# Fitting a minibinder to a Flavobacterium DUF4397 protein

A cysteine lies midway along the target strand at the centre of this binding site. The target is a DUF4397 domain-containing protein from Flavobacterium, possibly a single domain of it, and the binder had 88 residues. All structures and outcomes here were computed, and none was confirmed by experiment.

Target sequence: MRNSYLVSALLLCNFLTAQISAVGIGTTNPQQKLHLDNSVGTLRVESLDKDNNEYNGGNAVPAGTFPLYVDSDGVLSLKLETLYNSDGSDAIDHLNIPTSSITLPITDADGKVEATFKSYTVTVSRPSILEVKYSVSFEVYQFASPLTKTRDAAARRITTFYSLNGGARRYGQTSRCYMNNNINNPAPHLAGEVLAAAGPAYNSTTTYIQIPAGTHTLDFKAEVSTNLPSLATHVKLAIDTDSIFMRLY

Starting binder: MSNNLLSLQLDINNSDFDGEIVFVITELKADGSYSYYYFSKSVENFDEDDAEELLKLIAKLFNERGVDDAEAMLELLKDELEDFLERK

Here is the predicted structure of the unmutated complex.
């Protein structure tokens, strides 16, 4: 009977010691499941170093530092999970943004028109921060056929933005406005005169947005507006070097 | 009267983090050189009073440059700022 109590006490002590749920290195009071005390230094993972990891950019001069990620299996990783290009090239080259046009005809009572020029779907497994950068080129004309420059005194606004999940909010909104500065003379400008809307222009911006887990649609849109709807406007989009870049955090 | 060409850039960086409204006037002068005018403010605190102040600043800058009737651009910018405030 007395030996049974001693054996039970020893088993209970073993159960108590087997229930520790944390490892301290240089501390007996770990604050997390793994705790390295300040006296023992930091963590080195050789499988992430420049010689052993294909995602370490390692031979740069001077030597660089890299963001650390956790993959879907809980493994520490240097692999940048982006929607586009992990190899250091452009996230989306201009070949993936097709040239398009937006025409604001003289019959439009509102004097503005909107169109989507590119759409993307983003799927995330958890609440994430999405970085969105874009640069979209455009040229402003009055007519497409024949291709006719804007020589009148009307002001024209070219606005780009993206919408999320068909919502009304306009993210990354950026605008350029053009008018010939001789607006007190509404007569058409002659051939050879310098015009406000000459050659390609770019709308470029960067945003950071919060997105919940799930699948999201981003629609990149342009809006063309004029103060003088009786004069037509025709805008060509994505006609030069264009990019849309997305990154998850 | 000036023959300088004006272009205006208004960015309403409607972002969840570090959102900023940036306004830039670029003046292309007859000799081919450029002048720049610039303003910025945080999107977080941008309201109707700020939009009115910005439009007044733009109007003042146009007047100083000899753009005596800039109403055309101001109409388009006012519409854009009103749309932003409604969709915010």
């Amino acid at each position: 009977m007395r030996n049974s109590y001693l054996v039970s006490a020893l088993l209970l002590c073993n159960f108590l010691t087997a229930q520790i749920s944390a490892v301290g290195i240089g501390t007996t009071n770990p604050q997390q499941k793994l705790h390295l005390d300040n006296s023992v230094g930091t963590l080195r993972v050789e499988s992430l170093d420049k010689d052993n990891n294909e995602y370490n950019g390692g031979n740069a001069v001077p030597a660089g530092t890299f963001p650390l990620y956790v993959d879907s299996d809980g493994v520490l990783s240097l692999k940048l999970e982006t929607l586009y290009n992990s190899d250091g090239s452009d996230a989306i080259d201009h070949l993936n943004i097709p040239t398009s046009s937006i025409t604001l005809p003289i019959t439009d009572a509102d004097g503005k028109v909107e169109a989507t020029f590119k759409s993307y779907t983003v799927t995330v497994s958890r609440p994430s921060i999405l970085e969105v950068k874009y640069s979209v080129s455009f040229e402003v004309y009055q007519f497409a056929s024949p291709l006719t420059k804007t020589r009148d005194a009307a002001a024209r606004r070219i606005t780009t933005f993206y919408s999320l999940n068909g919502g009304a909010r306009r993210y990354g909104q950026t605008s350029r406005c053009y008018m010939n500065n001789n607006i007190n003379n509404p007569a058409p400008h002659l051939a050879g005169e310098v015009l406000a809307a000459a050659g390609p222009a770019y709308n470029s911006t960067t945003t950071y947005i919060q997105i919940p887990a799930g699948t999201h649609t981003l629609d990149f849109k342009a809006e063309v507006s004029t103060n003088l709807p009786s004069l037509a406007t025709h805008v060509k989009l994505a006609i030069d070097t264009d990019s849309i870049f997305m990154r998850l955090y | 009267m000036s023959n300088n060409l004006l272009s205006l850039q208004l960015d309403i960086n409607n972002s969840d983090f570090d959102g900023e409204i940036v306004f830039v006037i670029t003046e292309l002068k007859a000799d081919g050189s450029y002048s720049y005018y610039y303003f910025s403010k945080s999107v977080e605190n941008f309201d109707e009073d700020d939009a009115e102040e910005l439009l007044k600043l733009i109007a003042k800058l146009f007047n100083e440059r000899g753009v005596d009737d800039a109403e055309a651009m101001l109409e388009l910018l006012k519409d854009e700022l009103e749309d932003f405030l409604e969709r915010k």

Below, positions refer to the binder, and names such as C177 refer to the target. The binder's first strand paired with Q173, S175 and C177, the following loop reached R169 and Y208, and its second helix lay across R157 and K112. Each candidate was made from the best design so far, called the parent sequence.

## 1. Positions 8, 16 and 69

With L to I at position 8, D to N at 16 and D to L at 69, the complex was predicted to bind less tightly than the parent sequence. The neutral asparagine lost aspartate's salt bridge to R169 and its hydrogen bond to the Q210 backbone. Isoleucine kept the strand pairing but no longer packed against C177. These losses probably outweighed the new leucine's contact with I183.

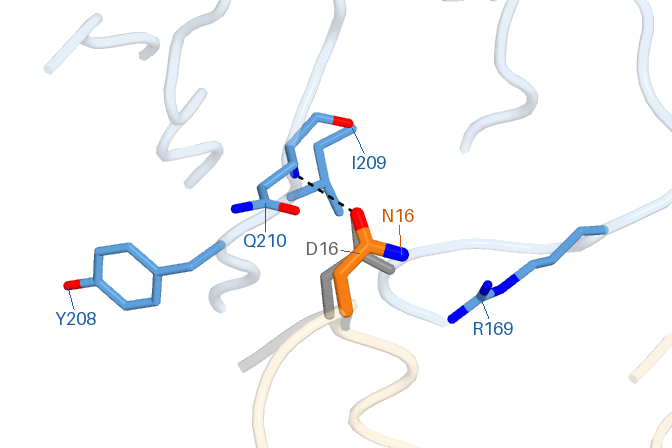
D to N at position 16 near R169, Y208, I209 and Q210, with the old side chain gray, the new one orange and target residues blue. Throughout, dashed lines are the polar contacts of just the one model drawn; a bond that most other predictions lack is treated as absent in the text.

## 2. Positions 12, 16 and 70

Computationally, the binder carrying I to T at position 12, D to W at 16 and A to L at 70 bound far less favorably. The pose shifted, and neither tryptophan nor leucine found a steady partner. The smaller threonine only grazed Q173, where isoleucine had both paired and packed.

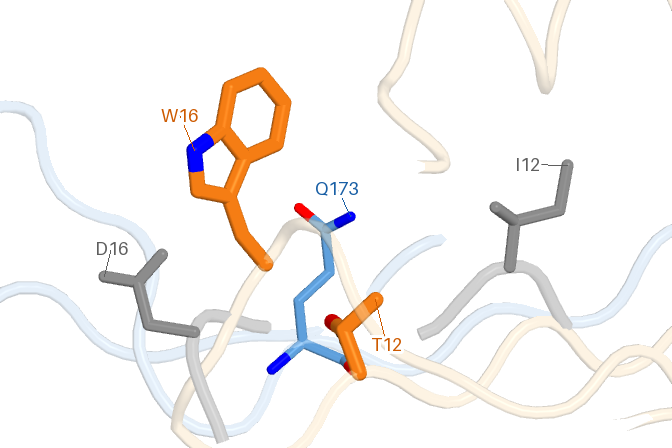
D to W at position 16 and I to T at 12 with Q173, the old binder overlaid on the new pose.

## 3. Positions 5 and 68

Incorporating L to A at position 5 and D to E at 68 left predicted affinity about the same. Alanine, in the first strand, traded packing on V194 and L195 for A196, while the loop glutamate only brushed N184. A large side chain seemed unnecessary at position 5.

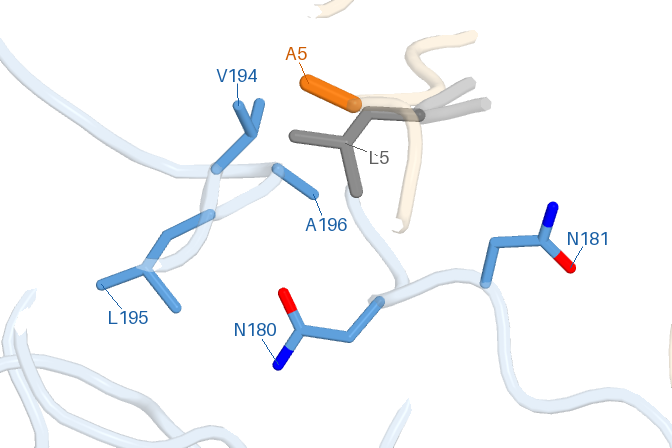
L to A at position 5 among N180, N181, V194, L195 and A196.

## 4. Positions 4 and 72

Where N to S at position 4 and A to H at 72 were made, modelled affinity was preserved. Serine barely reached N181, like asparagine before it, and histidine on the second helix rested against N227 as alanine had. The parent sequence stayed.

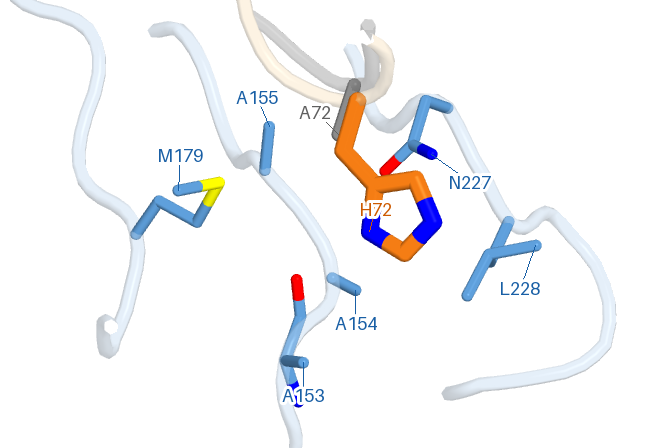
A to H at position 72 near A153, A155, M179, N227 and L228.

## 5. Positions 15, 16 and 75

For the variant with S to L at position 15, D to G at 16 and E to L at 75, predicted affinity declined. Leucine 15 gave up serine's contacts with T207 and Y208. Glycine kept only the backbone bond to Y208, having no side chain to offer R169. Position 75 had contributed little, so the loop was the likelier cause.

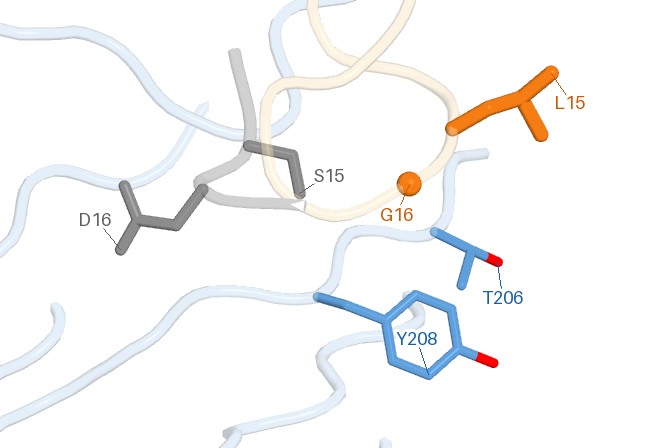
D to G at position 16 and S to L at 15 with T206 and Y208, the old binder overlaid on the new pose.

## 6. Positions 11, 16 and 80

The complex with D to Y at position 11, D to R at 16 and E to I at 80 was modelled as binding less tightly. In a different pose, tyrosine packed against T174, R176 and N203. However, arginine, a poor charge match for R169, had no steady contact, and isoleucine could not make glutamate's hydrogen bonds to Q173 and S175.

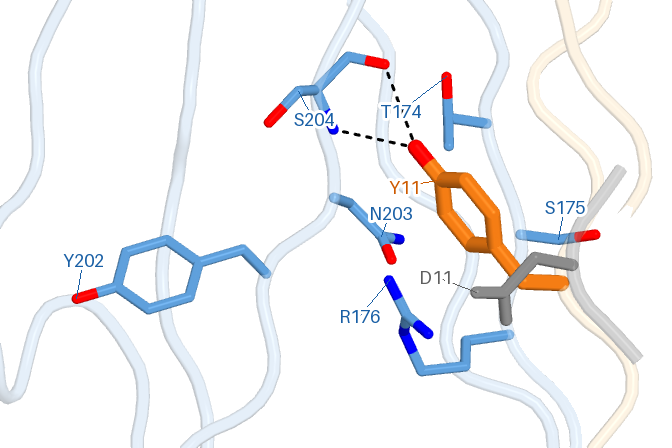
D to Y at position 11 near T174, R176, N203 and S204, the old binder overlaid on the new pose.

## 7. Positions 4, 8 and 72

Computationally, the binder carrying N to S at position 4, L to M at 8 and A to H at 72 bound more favorably, and it became the parent sequence. The outer two mutations had been neutral in candidate 4, which pointed to methionine, at least in their company. It paired with and packed against C177 just as leucine had, so its own contacts did not explain the gain. Its flexibility may have permitted the shifted pose, in which histidine bonded to the D110 backbone and phenylalanine 62 reached M179.

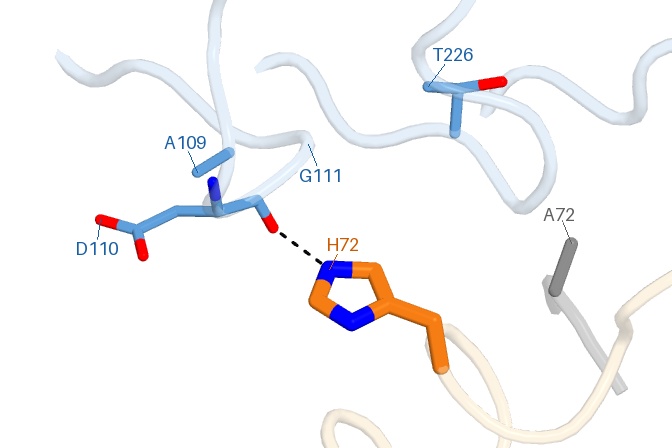
A to H at position 72 near A109, D110, G111 and T226, the old binder overlaid on the new pose.

## 8. Positions 5, 65 and 69

Incorporating L to Y at position 5, R to H at 65 and D to Y at 69 reduced predicted affinity. Both tyrosines added packing, the first on V194, L195 and A196, the second on A153, M179 and N184. But histidine, on the first helix, lost arginine's contacts with N181 and N182, and the pose shifted, breaking backbone bonds to G172 and Y208.

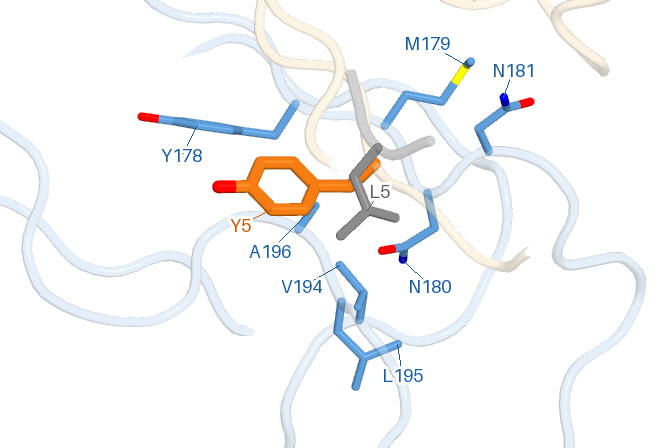
L to Y at position 5 near M179, V194, L195 and A196.

## 9. Positions 15 and 63

Where S to N at position 15 and N to L at 63 were made, computed affinity was essentially unchanged. Asparagine 15 still packed against T207 and exchanged a hydrogen bond to Y208 for one to R169, plausibly an even trade. Position 63 remained at the fringe of I183.

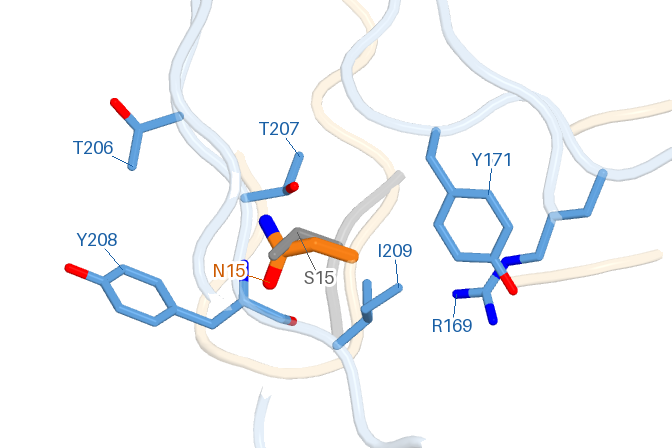
S to N at position 15 near R169, T207 and Y208.

## 10. Positions 7, 69 and 73

For the variant with S to T at position 7, D to L at 69 and M to E at 73, predicted affinity fell steeply. Threonine kept the Y178 contact, and position 69 stayed peripheral. Glutamate gained a salt bridge to R157 and a hydrogen bond to S225, but lost methionine's packing on A155, R157 and T226. Burying a charge there may have cost more than those bonds returned.

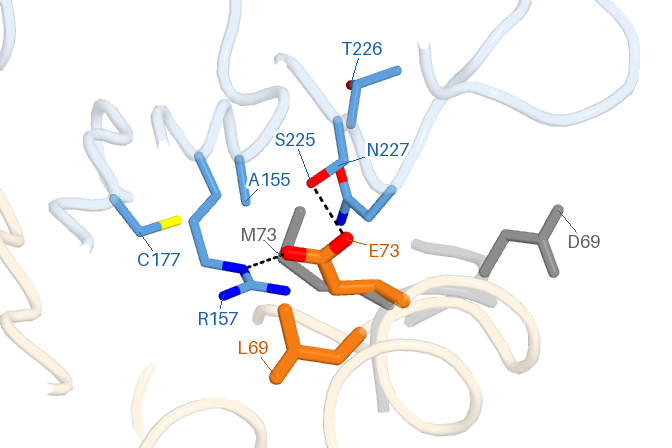
M to E at position 73 and D to L at 69 near A155, R157, S225, T226 and N227.

## 11. Positions 10 and 76

The complex with L to T at position 10 and L to D at 76 was predicted to bind about as tightly as the parent sequence. Threonine stayed paired with S175 and added a hydrogen bond to R157. Aspartate turned packing against K112 into a salt bridge. Histidine 72 let go of D110, perhaps offsetting these gains.

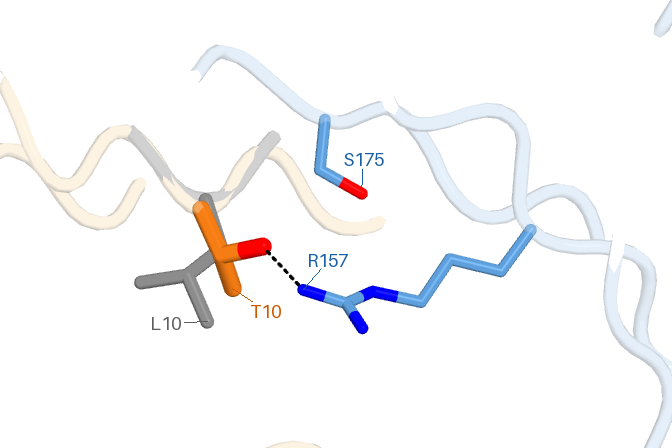
L to T at position 10 beside R157 and S175.

## 12. Positions 2 and 17

Computationally, the binder carrying S to T at position 2 and F to W at 17 bound comparably. Phenylalanine had packed against I129, Y208 and Q210, whereas neither new residue held a steady contact. The pose was different, so this tie said little about whether tryptophan fitted that patch.

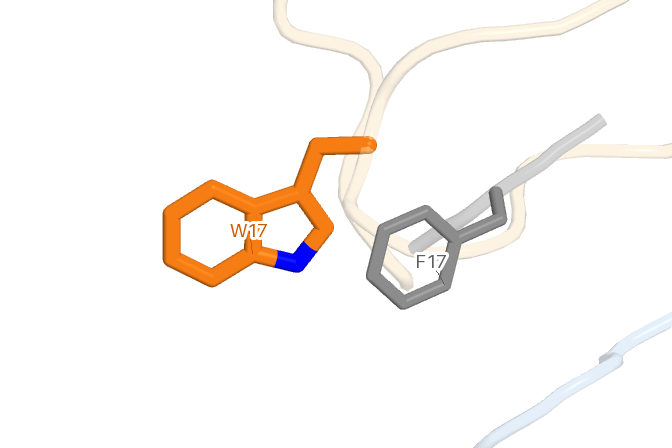
F to W at position 17, the old binder overlaid on the new pose, with no target residue close enough to draw.

## 13. Positions 10, 69 and 80

Incorporating L to F at position 10, D to E at 69 and E to F at 80 sharply reduced predicted affinity. Position 10 kept its strand pairing and 69 stayed marginal as the pose shifted. Phenylalanine 80 packed on R157, Q173 and S175, but forfeited salt bridges to R157 and R170 and a hydrogen bond to Q173. As in candidate 6, a hydrophobic residue seemed ill suited to this polar patch.

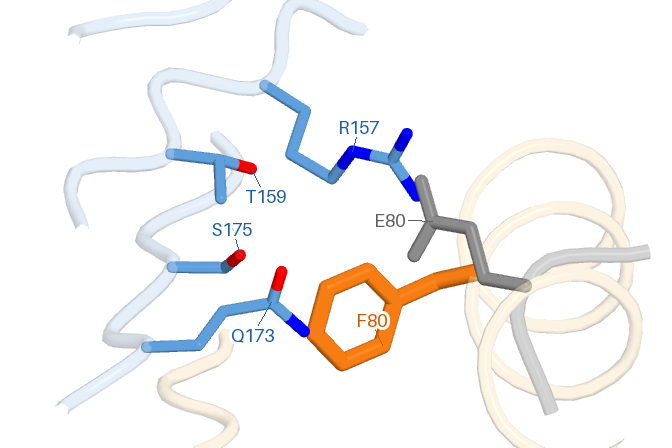
E to F at position 80 near R157, T159, Q173 and S175, the old binder overlaid on the new pose.

## 14. Positions 5 and 69

Where L to A at position 5 and D to N at 69 were made, modelled affinity climbed, and this candidate became the parent sequence. Alanine packed against V194 and A196, where leucine had made only glancing contacts. Asparagine just skimmed A153 and M179. The pose shifted, and positions 1 and 3 gained contacts with N182, N181 and E193. The smaller residue may have let the N-terminus settle closer, although it had brought no gain in candidate 3 and neither mutation was tested alone.

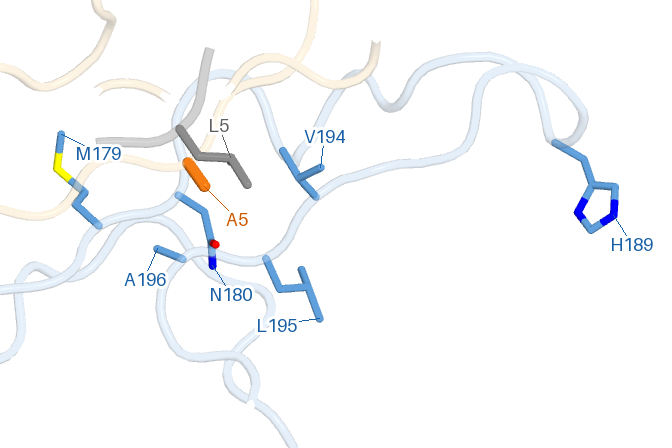
L to A at position 5 near M179, V194, L195 and A196.

## 15. Positions 3 and 16

For the variant with N to S at position 3 and D to P at 16, predicted affinity declined. The shorter serine kept the bond to V194 but lost N181 and E193. Proline, with neither a charge nor a backbone NH, lost the R169 salt bridge and the hydrogen bonds to Y208 and Q210. Either loss could have been responsible.

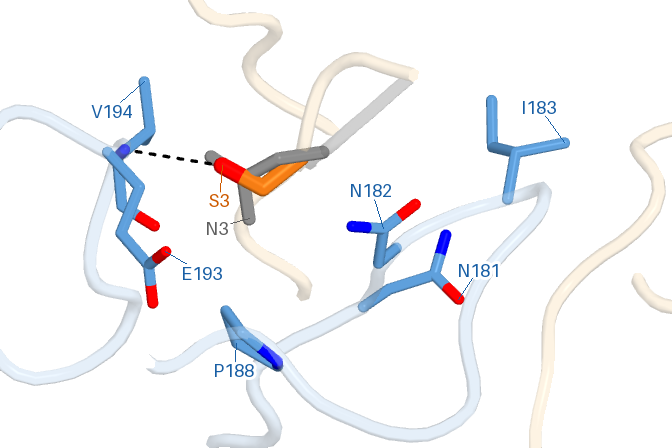
N to S at position 3 near N181, E193 and V194.

## 16. Positions 6 and 76

The complex with L to E at both positions 6 and 76 was predicted to bind less tightly. Glutamate 6 stayed paired with M179 but stopped packing on N181, and N-terminal bonds to N181 and N182 disappeared. Glutamate 76 added a salt bridge to R157 and hydrogen bonds to S225 and N227. Desolvating it may have been costly, unlike the aspartate in candidate 11, which faced K112 in another pose.

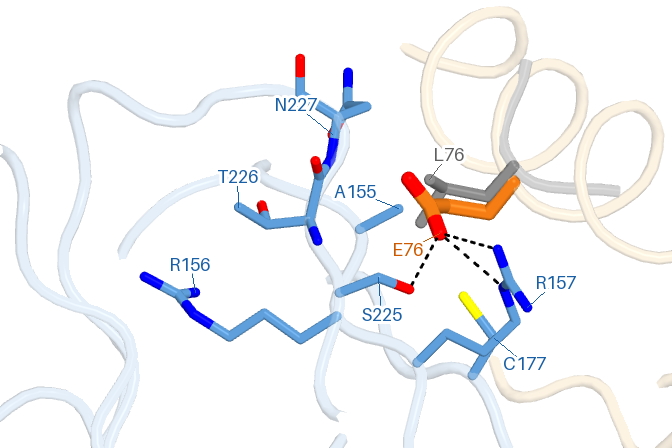
L to E at position 76 among A155, R157, C177, S225, T226 and N227.

## What this target wants

The best design was candidate 14, with a confidently modelled interface and stronger predicted binding than the start. It carried N to S at position 4, L to A at 5, L to M at 8, D to N at 69 and A to H at 72.

Final binder: MSNSALSMQLDINNSDFDGEIVFVITELKADGSYSYYYFSKSVENFDEDDAEELLKLIAKLFNERGVDNAEHMLELLKDELEDFLERK

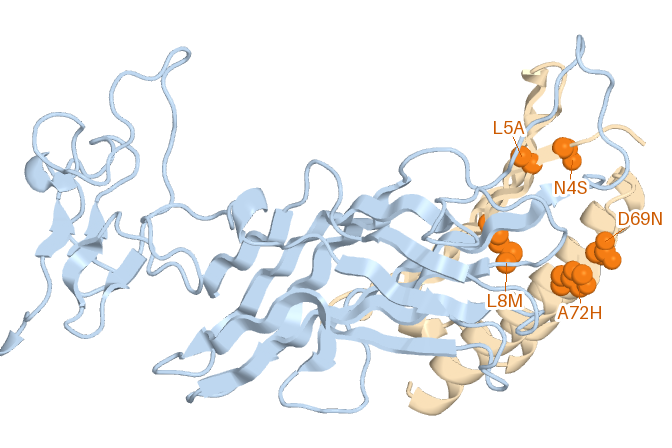
The final complex, with the target pale blue, the binder pale orange and side chains that differ from the start as orange spheres.

The predictions favored a binder strand whose even positions from 4 to 12 paired with the target from N181 to Q173. Along it, they favored methionine at 8 against C177 and leucine at 6 against M179. Alanine sufficed at 5, and asparagine at 3 held the N-terminus against N181 and V194.

In the loop, they favored a small polar residue at 15 and aspartate at 16 facing R169. All five replacements of that aspartate appeared in candidates with weaker predicted binding, though always alongside other mutations.

On the second helix, they favored hydrophobic residues at 73 and 76 against C177, M179 and A155, and glutamate at 80 for R157, Q173 and S175. Aspartates 79 and 83 paired with K112 but were never varied.

The changes to avoid, on these predictions, were removing the acid at 16 or 80 and putting glutamate into the packed positions 6, 73 or 76, even where it offered a new salt bridge.